# Substitutions in a nanobody directed at a KaiB domain-containing protein

An alanine with its backbone open to hydrogen bonding marks the binding site on the target, a KaiB domain-containing protein from the Patescibacteria group. It lies in a strand beside a largely hydrophobic helix face, with charged loop residues at the rim.

Target sequence: METPAILTQVILFISKNSIYTEITLREFKTVILELEKSQPFKAEIIDINERPDLAEKYKIEATPTLIIGNKRFIGEPKAEDILRIVQSDTLSLPT

Starting nanobody (VHH) sequence: QVQLVESGGGLVQAGDSLRLSCAASGRTISDYNMGWFRQALGKEREFVAVIRWVDDSTYYTDSVKGRFTISRDNAKNTVYLQMNSLKPEDTAVYYCARFQYLTSRGYYSEANYDYWGQGTQVTVSS

Predicted structure:
Amino acid sequence: METPAILTQVILFISKNSIYTEITLREFKTVILELEKSQPFKAEIIDINERPDLAEKYKIEATPTLIIGNKRFIGEPKAEDILRIVQSDTLSLPT
Amino acid sequence: QVQLVESGGGLVQAGDSLRLSCAASGRTISDYNMGWFRQALGKEREFVAVIRWVDDSTYYTDSVKGRFTISRDNAKNTVYLQMNSLKPEDTAVYYCARFQYLTSRGYYSEANYDYWGQGTQVTVSS
């Protein structure tokens, strides 16, 4: 039996009323495609206007906000910057 | 809540084509992986096809590759299954379903789909 993979949670909070939503989603798709190469994860997109309860639960005060595991990225995502930080954290772990 | 309604099924002859539609109501499905399953009489429901949200890439069970095409029209909140060169062994109830994750591990497993249509019958006579 294979060792169970670690399931990283990925959540993007957006407002679908924003004129920047298409750009935000494009960057998010890039993050998703790269993360899929290295590890399993569960991903969601949450519109804060549709789910204000989840925005409150996660203490979301601005959109977009991207949560990857224990990291929080507030503001318009840049996939390159996000991936560099997430992958650097992985590389810095003890053997 | 999402409601999925399949249409386009019917009785056809071997070699014919048929296009199934899956219209979603309530919430949009444009941000989800969407799939088709089928269940022949006396058999378990099996995966047919999925289209991925992230890049519109598609995956098919081997028995339908080259004959079936899954597609979507986000403006109409609708997913399609174009079925060409139909065979009697394609006879089944076809179900549209929504995969509960944005990423596709386990899209062959019906347990990972959270909303299902009622099904549409496709019957292919020889």
């Amino acid at each position: 039996m294979e060792t169970p993979a670690i399931l990283t949670q990925v959540i993007l909070f957006i407002s679908k009323n924003s004129i920047y939503t298409e750009i935000t989603l494009r960057e998010f798709k890039t993050v998703i495609l790269e993360l899929e190469k290295s590890q399993p994860f569960k991903a969601e997109i949450i519109d804060i206007n549709e789910r204000p309860d989840l925005a409150e639960k996660y203490k979301i005060e601005a959109t977009p906000t991207l949560i990857i595991g224990n990291k929080r990225f507030i503001g318009e995502p840049k996939a390159e910057d996000i991936l560099r930080i997430v992958q650097s954290d992985t590389l810095s772990l003890p053997t | 809540q999402v409601q999925l309604v399949e249409s386009g099924g019917g009785l056809v002859q071997a070699g014919d084509s048929l296009r199934l539609s899956c219209a979603a109501s309530g919430r949009t499905i444009s941000d989800y992986n969407m799939g088709w399953f089928r269940q022949a009489l006396g058999k378990e429901r099996e995966f047919v096809a999925v289209i991925r949200w992230v890049d519109d890439s598609t995956y098919y069970t081997d028995s339908v590759k080259g004959r079936f095409t899954i597609s979507r029209d986000n403006a109409k909140n609708t997913v399609y299954l174009q079925m060409n060169s139909l065979k009697p062994e394609d006879t089944a109830v076809y179900y549209c379903a929504r995969f509960q994750y944005l990423t596709s591990r386990g899209y062959y497993s019906e347990a990972n789909y959270d909303y299902w249509g009622q099904g549409t019958q496709v019957t292919v006579s020889s």

All structures and binding effects here are computed estimates that experiments would have to confirm. Numbering is sequential along each chain and follows no antibody scheme.

At the start, binder Leu102 in CDR3 forms a backbone hydrogen bond with that alanine, target Ala43, while binder Tyr101 and Thr103 lie along the same strand. In CDR2, Trp53 and Val54 cover the helix, and Arg52 forms a salt bridge with target Glu36. In CDR1, Asp31 pairs with target Lys16. Each step modifies the working design, the best so far, and is compared with it.

## Step 1: Y101A

Y101A in CDR3 gives a poorer predicted binder and is discarded. The tyrosine rests against target Lys42, whereas the alanine variant cannot be placed reliably on the target. A methyl group probably cannot replace the broad surface that the ring offers the lysine's aliphatic chain.

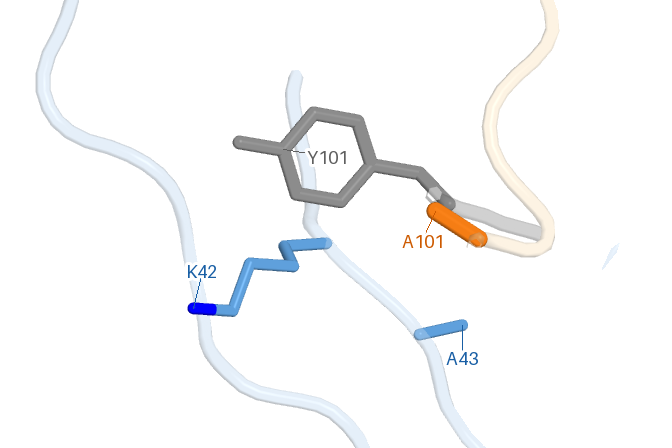
Y101A near target Lys42 and Ala43, with the old side chain gray, the new one orange and target residues blue. Only one of the repeated predictions is pictured each time, with dashes for its possible hydrogen bonds; a bond that most other predictions lack is treated as absent in the text.

## Step 2: F99R and R105K

Predicted binding is stronger with F99R and R105K in CDR3, and both enter the working design. Position 99 has no persistent target contact before or after, and Lys105 gives up the arginine's glancing contact with target Pro40. Elsewhere, binder Asp31 now meets target Ile45, and binder Trp53 reaches target Leu25 and Ile32. The benefit appears indirect and cannot be assigned to either substitution.

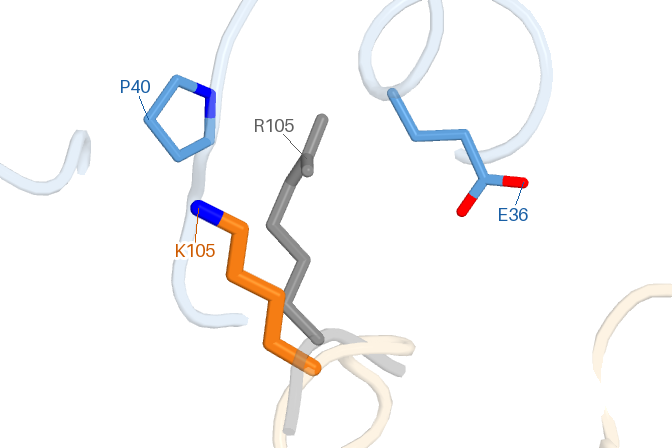
R105K with target Glu36 and Pro40.

## Step 3: D31E, Y101R and L102F

Combining D31E, Y101R and L102F makes predicted binding far weaker, and none is kept. In the working design, Asp31 contacts target Ile45, Tyr101 lies against target Lys42 and Glu44, and Leu102 fits among target Ile32, Ala43, Glu44 and Ile45. The variant has no dependable binding orientation. Phenylalanine may crowd the space between helix and strand, but the three effects are not separable.

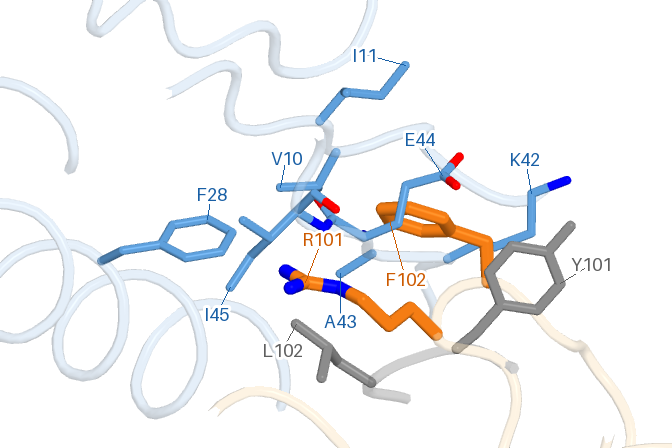
L102F and Y101R laid onto the earlier design's pose, near target Phe28 and Lys42 to Ile45.

## Step 4: T103G

The CDR3 variant T103G is a poorer predicted binder, so threonine stays. Thr103 only grazes target Phe41, and glycine grazes both Phe41 and Ala43, while binder Asp31 loses target Ile45. Glycine's flexibility may loosen the segment that follows the target strand.

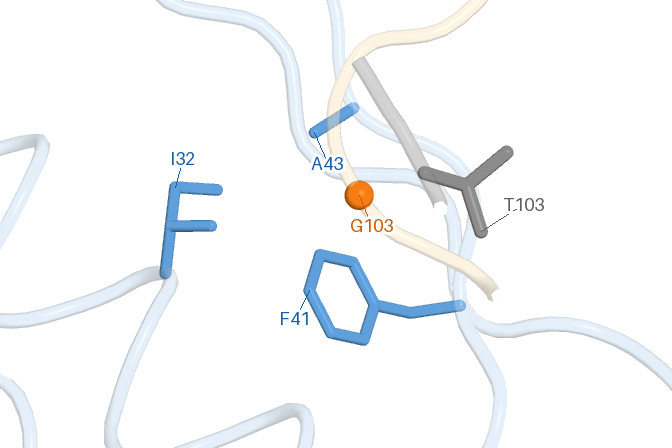
T103G with target Ile32, Phe41 and Ala43.

## Step 5: S30D

S30D in CDR1 leaves predicted binding essentially unchanged and is not adopted. Neither side chain holds a target contact. Binder Arg27 comes close to the like-charged target Lys16, and binder Asp31 loses target Ile45, without evident net cost.

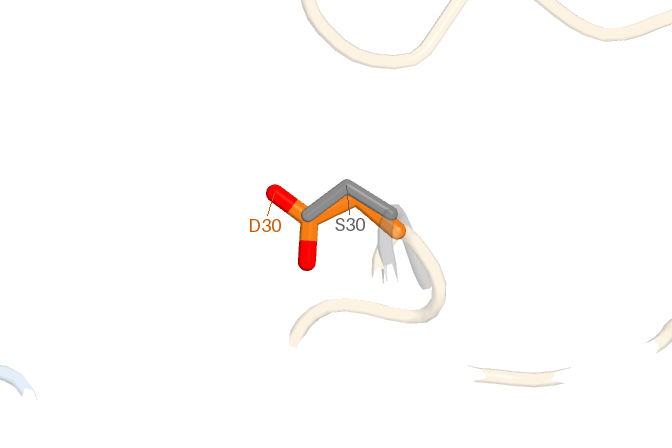
S30D, with no target residue close enough to be drawn.

## Step 6: D31G, L102H and S104A

Together, D31G, L102H and S104A yield a far poorer predicted binder and are dropped. They replace the aspartate beside target Ile45, the leucine between helix and strand, and a serine that brushes target Glu36. No reliable complex emerges. A polar histidine plausibly suits the leucine's hydrophobic surroundings poorly, although the other substitutions may contribute.

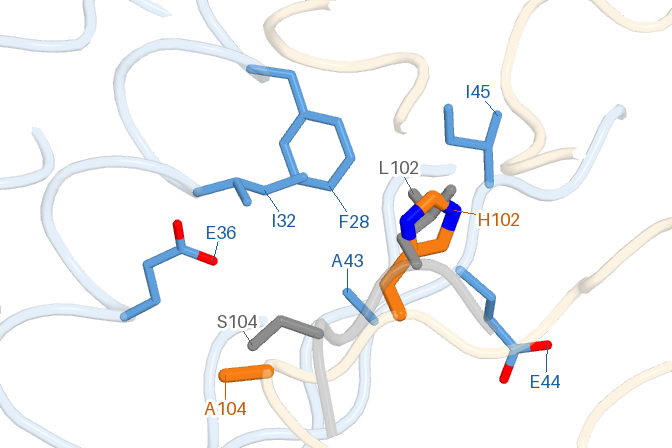
L102H and S104A laid onto the earlier design's pose, near target Ile32, Glu36, Ala43 and Ile45.

## Step 7: L102I and N112Y

With L102I and N112Y in CDR3, predicted binding is weaker and the working design stands. Ile102 keeps the backbone bond to target Ala43 and its packing against Ala43 and Ile45, but loses target Ile32 and Glu44. Binder Trp53 also loses target Ile32, while binder Ser104 settles against target Glu36. Neither residue at position 112 engages the target steadily.

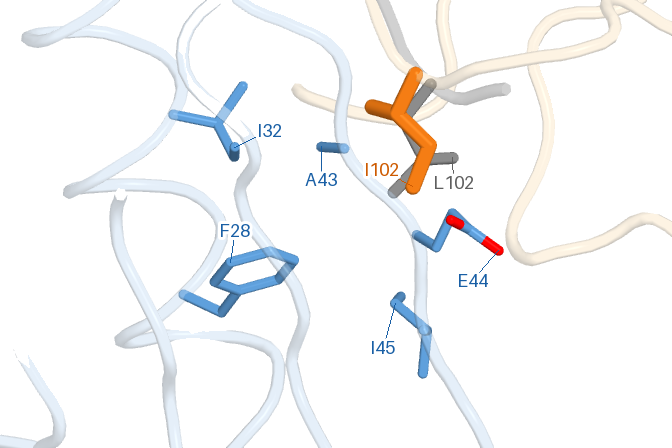
L102I in the double variant, with target Phe28, Ile32 and Ala43 to Ile45.

## Step 8: L102I

L102I alone also weakens predicted binding, and leucine is retained. The backbone bond again survives, but position 102 loses target Ile32 and Glu44, and binder Trp53 loses Ile32. These losses therefore do not require N112Y. Isoleucine branches nearer the backbone than leucine, so shape seems to matter here beyond hydrophobicity.

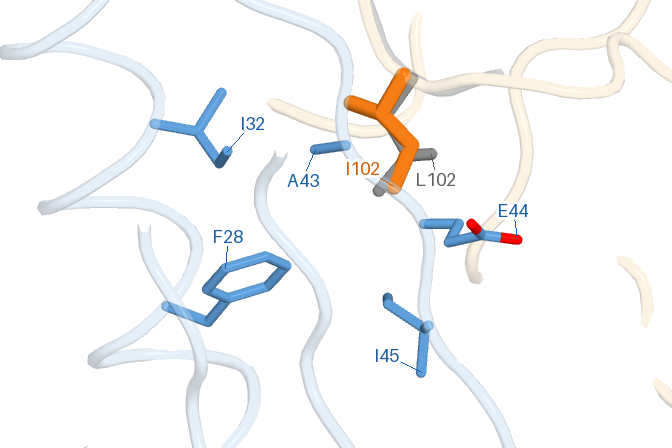
L102I alone, with target Phe28, Ile32 and Ala43 to Ile45.

## Step 9: D55T

D55T in CDR2 produces a far poorer predicted binder and is set aside. Asp55 makes only marginal contact with target Leu33, yet the variant's placement becomes uncertain. The contacts do not explain so large an effect; the aspartate may support the loop shape that presents binder Trp53 and Val54.

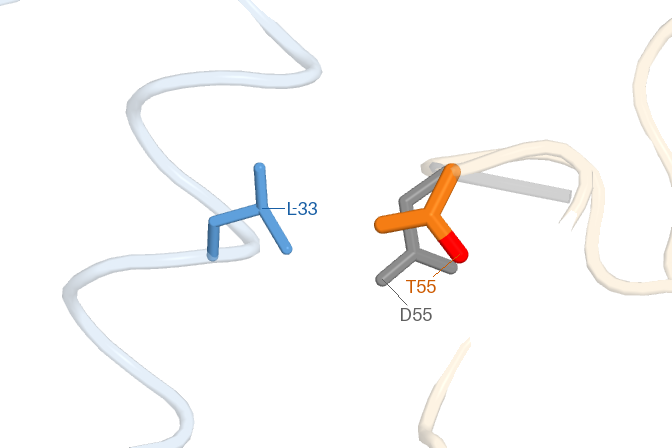
D55T beside target Leu33.

## Step 10: T28P

Predicted binding is weaker after T28P in CDR1, which is not kept. Proline loses the threonine's light contact with target Lys16. Farther away, binder Trp53 loses target Leu25 and Ile45, and binder Leu102 loses target Glu44. Proline's constrained backbone may alter how the whole nanobody sits.

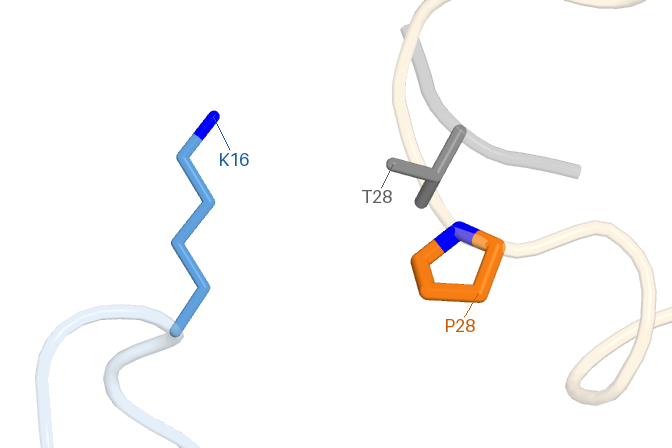
T28P beside target Lys16.

## Step 11: R27E

The CDR1 charge reversal R27E makes a poorer predicted binder, so arginine remains. Arg27 lies against target Glu50 and forms a salt bridge with it, whereas glutamate brings two negative charges together. Trading attraction for repulsion is the likely cost, and binder Trp53 also loses target Ile32.

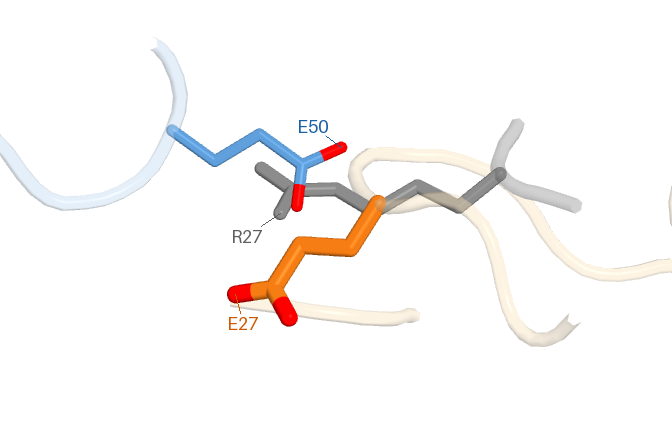
R27E beside target Glu50.

## Step 12: T28N, D55S and S104N

T28N, D55S and S104N, one in each CDR, weaken predicted binding and are discarded. Asn28 and Asn104 preserve faint contacts with target Lys16 and Glu36, respectively. Ser55 no longer brushes target Leu33, and binder Trp53 loses target Ile32. These small changes do not identify a responsible substitution.

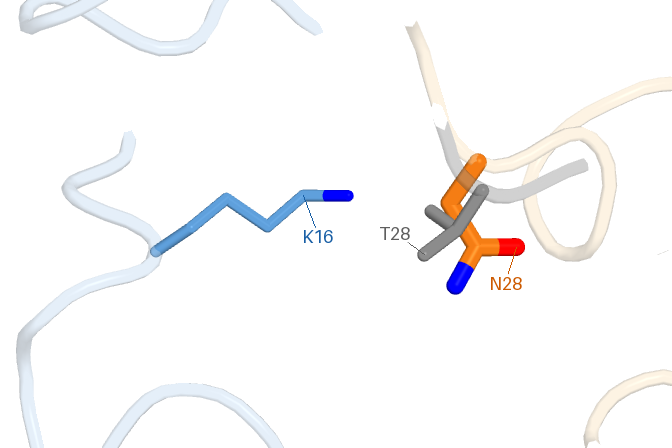
T28N beside target Lys16.

## Step 13: R52N

Predicted binding is far weaker with R52N in CDR2, and the working design is unchanged. Arg52 forms a salt bridge with target Glu36, while the asparagine variant finds no well-defined position on the target. The lost charge pair may contribute, but so may an effect of asparagine itself on the loop, next to binder Trp53.

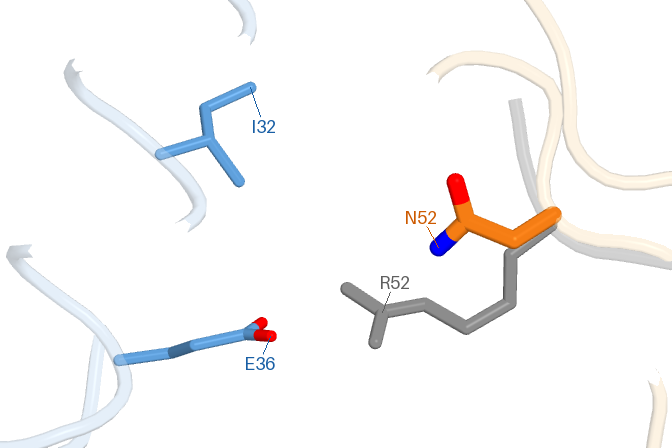
R52N laid onto the earlier design's pose, with target Ile32 and Glu36.

## Step 14: D31L

D31L in CDR1 gives a better predicted binder and is carried forward. Where aspartate contacts only target Ile45, leucine also reaches target Lys16 and Leu25. A nonpolar side chain probably suits this patch of two hydrophobic residues and a lysine's aliphatic stem.

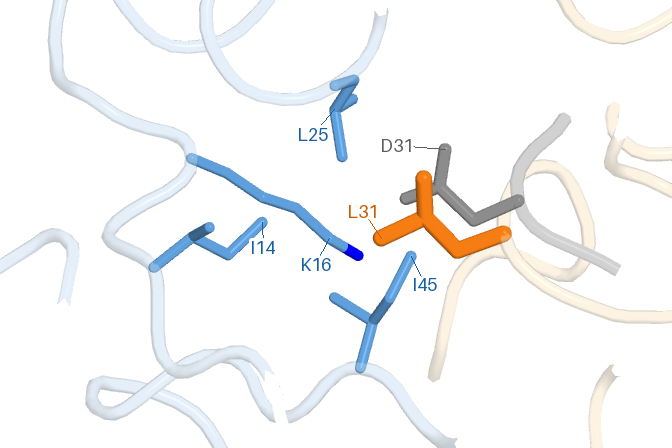
D31L with target Ile14, Lys16, Leu25 and Ile45.

## Step 15: S30D alongside Leu31

S30D, now made next to binder Leu31, strengthens predicted binding and joins the working design. Serine has no stable partner, but Asp30 forms a salt bridge with target Lys16, and binder Thr28 gains a hydrogen bond to the same lysine. The substitution is neutral in step 5, so its value depends on position 31. Leucine may position the loop differently, or remove a competing negative charge.

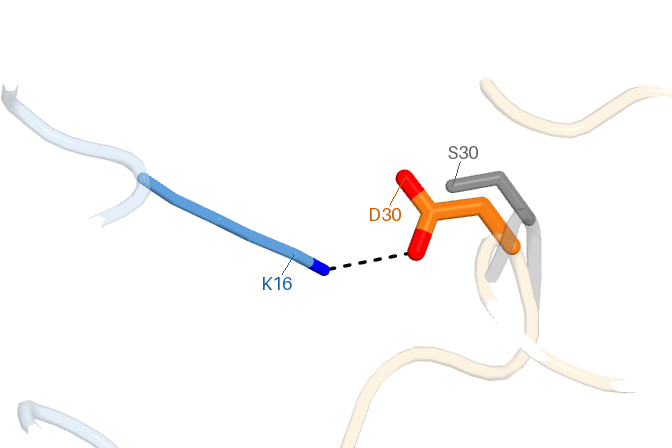
S30D beside target Lys16.

## Step 16: L31T, R52Q and Y108G

The variant with L31T, R52Q and Y108G is a better predicted binder and becomes the working design. Thr31 keeps target Ile45 but loses Lys16 and Leu25, and Gln52 gives up the salt bridge to target Glu36. Position 108 in CDR3 has no lasting target contact in either form. The one gain is a backbone hydrogen bond between binder Thr28 and target Glu50. The contacts explain the improvement poorly and no substitution can take the credit, but the Glu36 salt bridge is evidently dispensable in this combination.

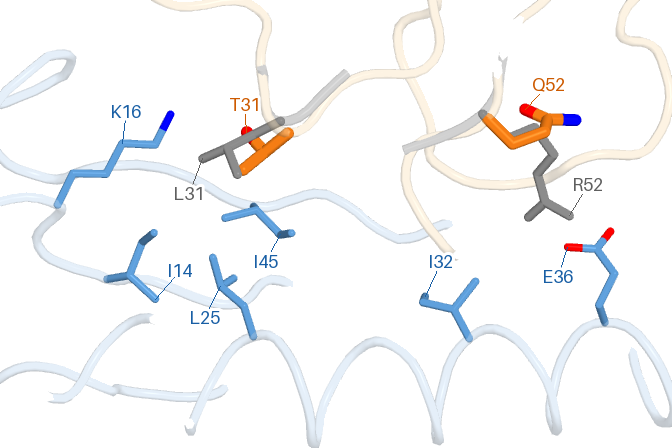
L31T and R52Q with target Lys16, Leu25, Ile32, Glu36 and Ile45.

## Step 17: Y101D

Y101D in CDR3 weakens predicted binding, so tyrosine stays. Aspartate still contacts target Lys42 and adds a hydrogen bond to the backbone of target Ala43, but loses target Glu44. Binder Trp53 gains contact with target Ile32 without rescuing the variant. As with alanine, the missing aromatic surface is a plausible cause.

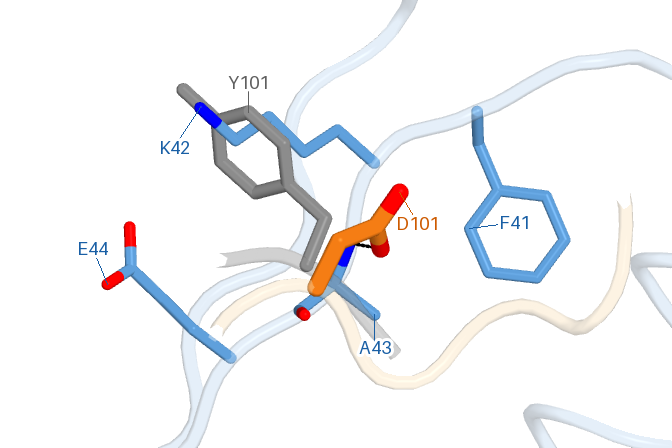
Y101D with target Phe41, Lys42, Ala43 and Glu44.

## The resulting design

The best design overall comes from step 16. It differs from the start by S30D, D31T, R52Q, F99R, R105K and Y108G, and is a far better predicted binder, with a confidently modelled interface.

Final sequence: QVQLVESGGGLVQAGDSLRLSCAASGRTIDTYNMGWFRQALGKEREFVAVIQWVDDSTYYTDSVKGRFTISRDNAKNTVYLQMNSLKPEDTAVYYCARRQYLTSKGYGSEANYDYWGQGTQVTVSS

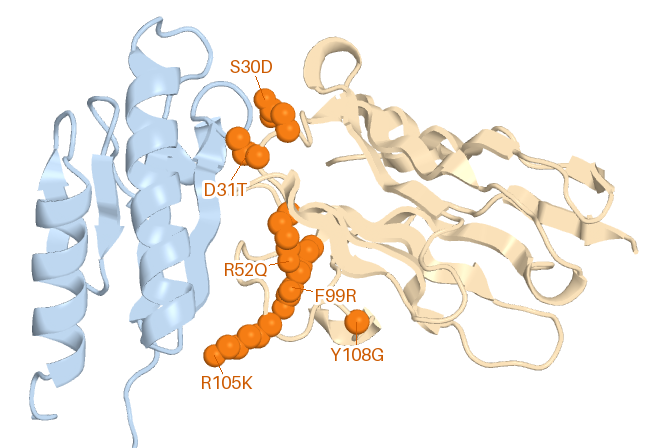
The whole final complex, with the target pale blue, the binder pale orange and side chains that differ from the start as orange spheres.

## What the predictions favor

Along the target strand, the predictions favor leucine at binder position 102, backbone-bonded to target Ala43. It is flanked by Tyr101 over target Lys42 and Glu44 and by Thr103 against target Phe41. On the helix, binder Trp53 and Val54 supply hydrophobic packing, although neither is varied here, and binder Ser104 and Lys105 make backbone hydrogen bonds with target Glu36.

At the rim, they favor a CDR1 that complements the target's charged loops: Arg27 beside target Glu50, Thr28 hydrogen-bonded to target Lys16 and Glu50, and Asp30 paired with target Lys16. That aspartate helps once binder position 31 is uncharged, and both leucine and threonine there contact target Ile45.

The binder changes to avoid are shrinking Tyr101, isoleucine at 102, glycine at 103, proline at 28, glutamate at 27 and, especially, asparagine at 52 or threonine at 55. Phenylalanine and histidine at 102 are also suspect, though they appear only in combinations.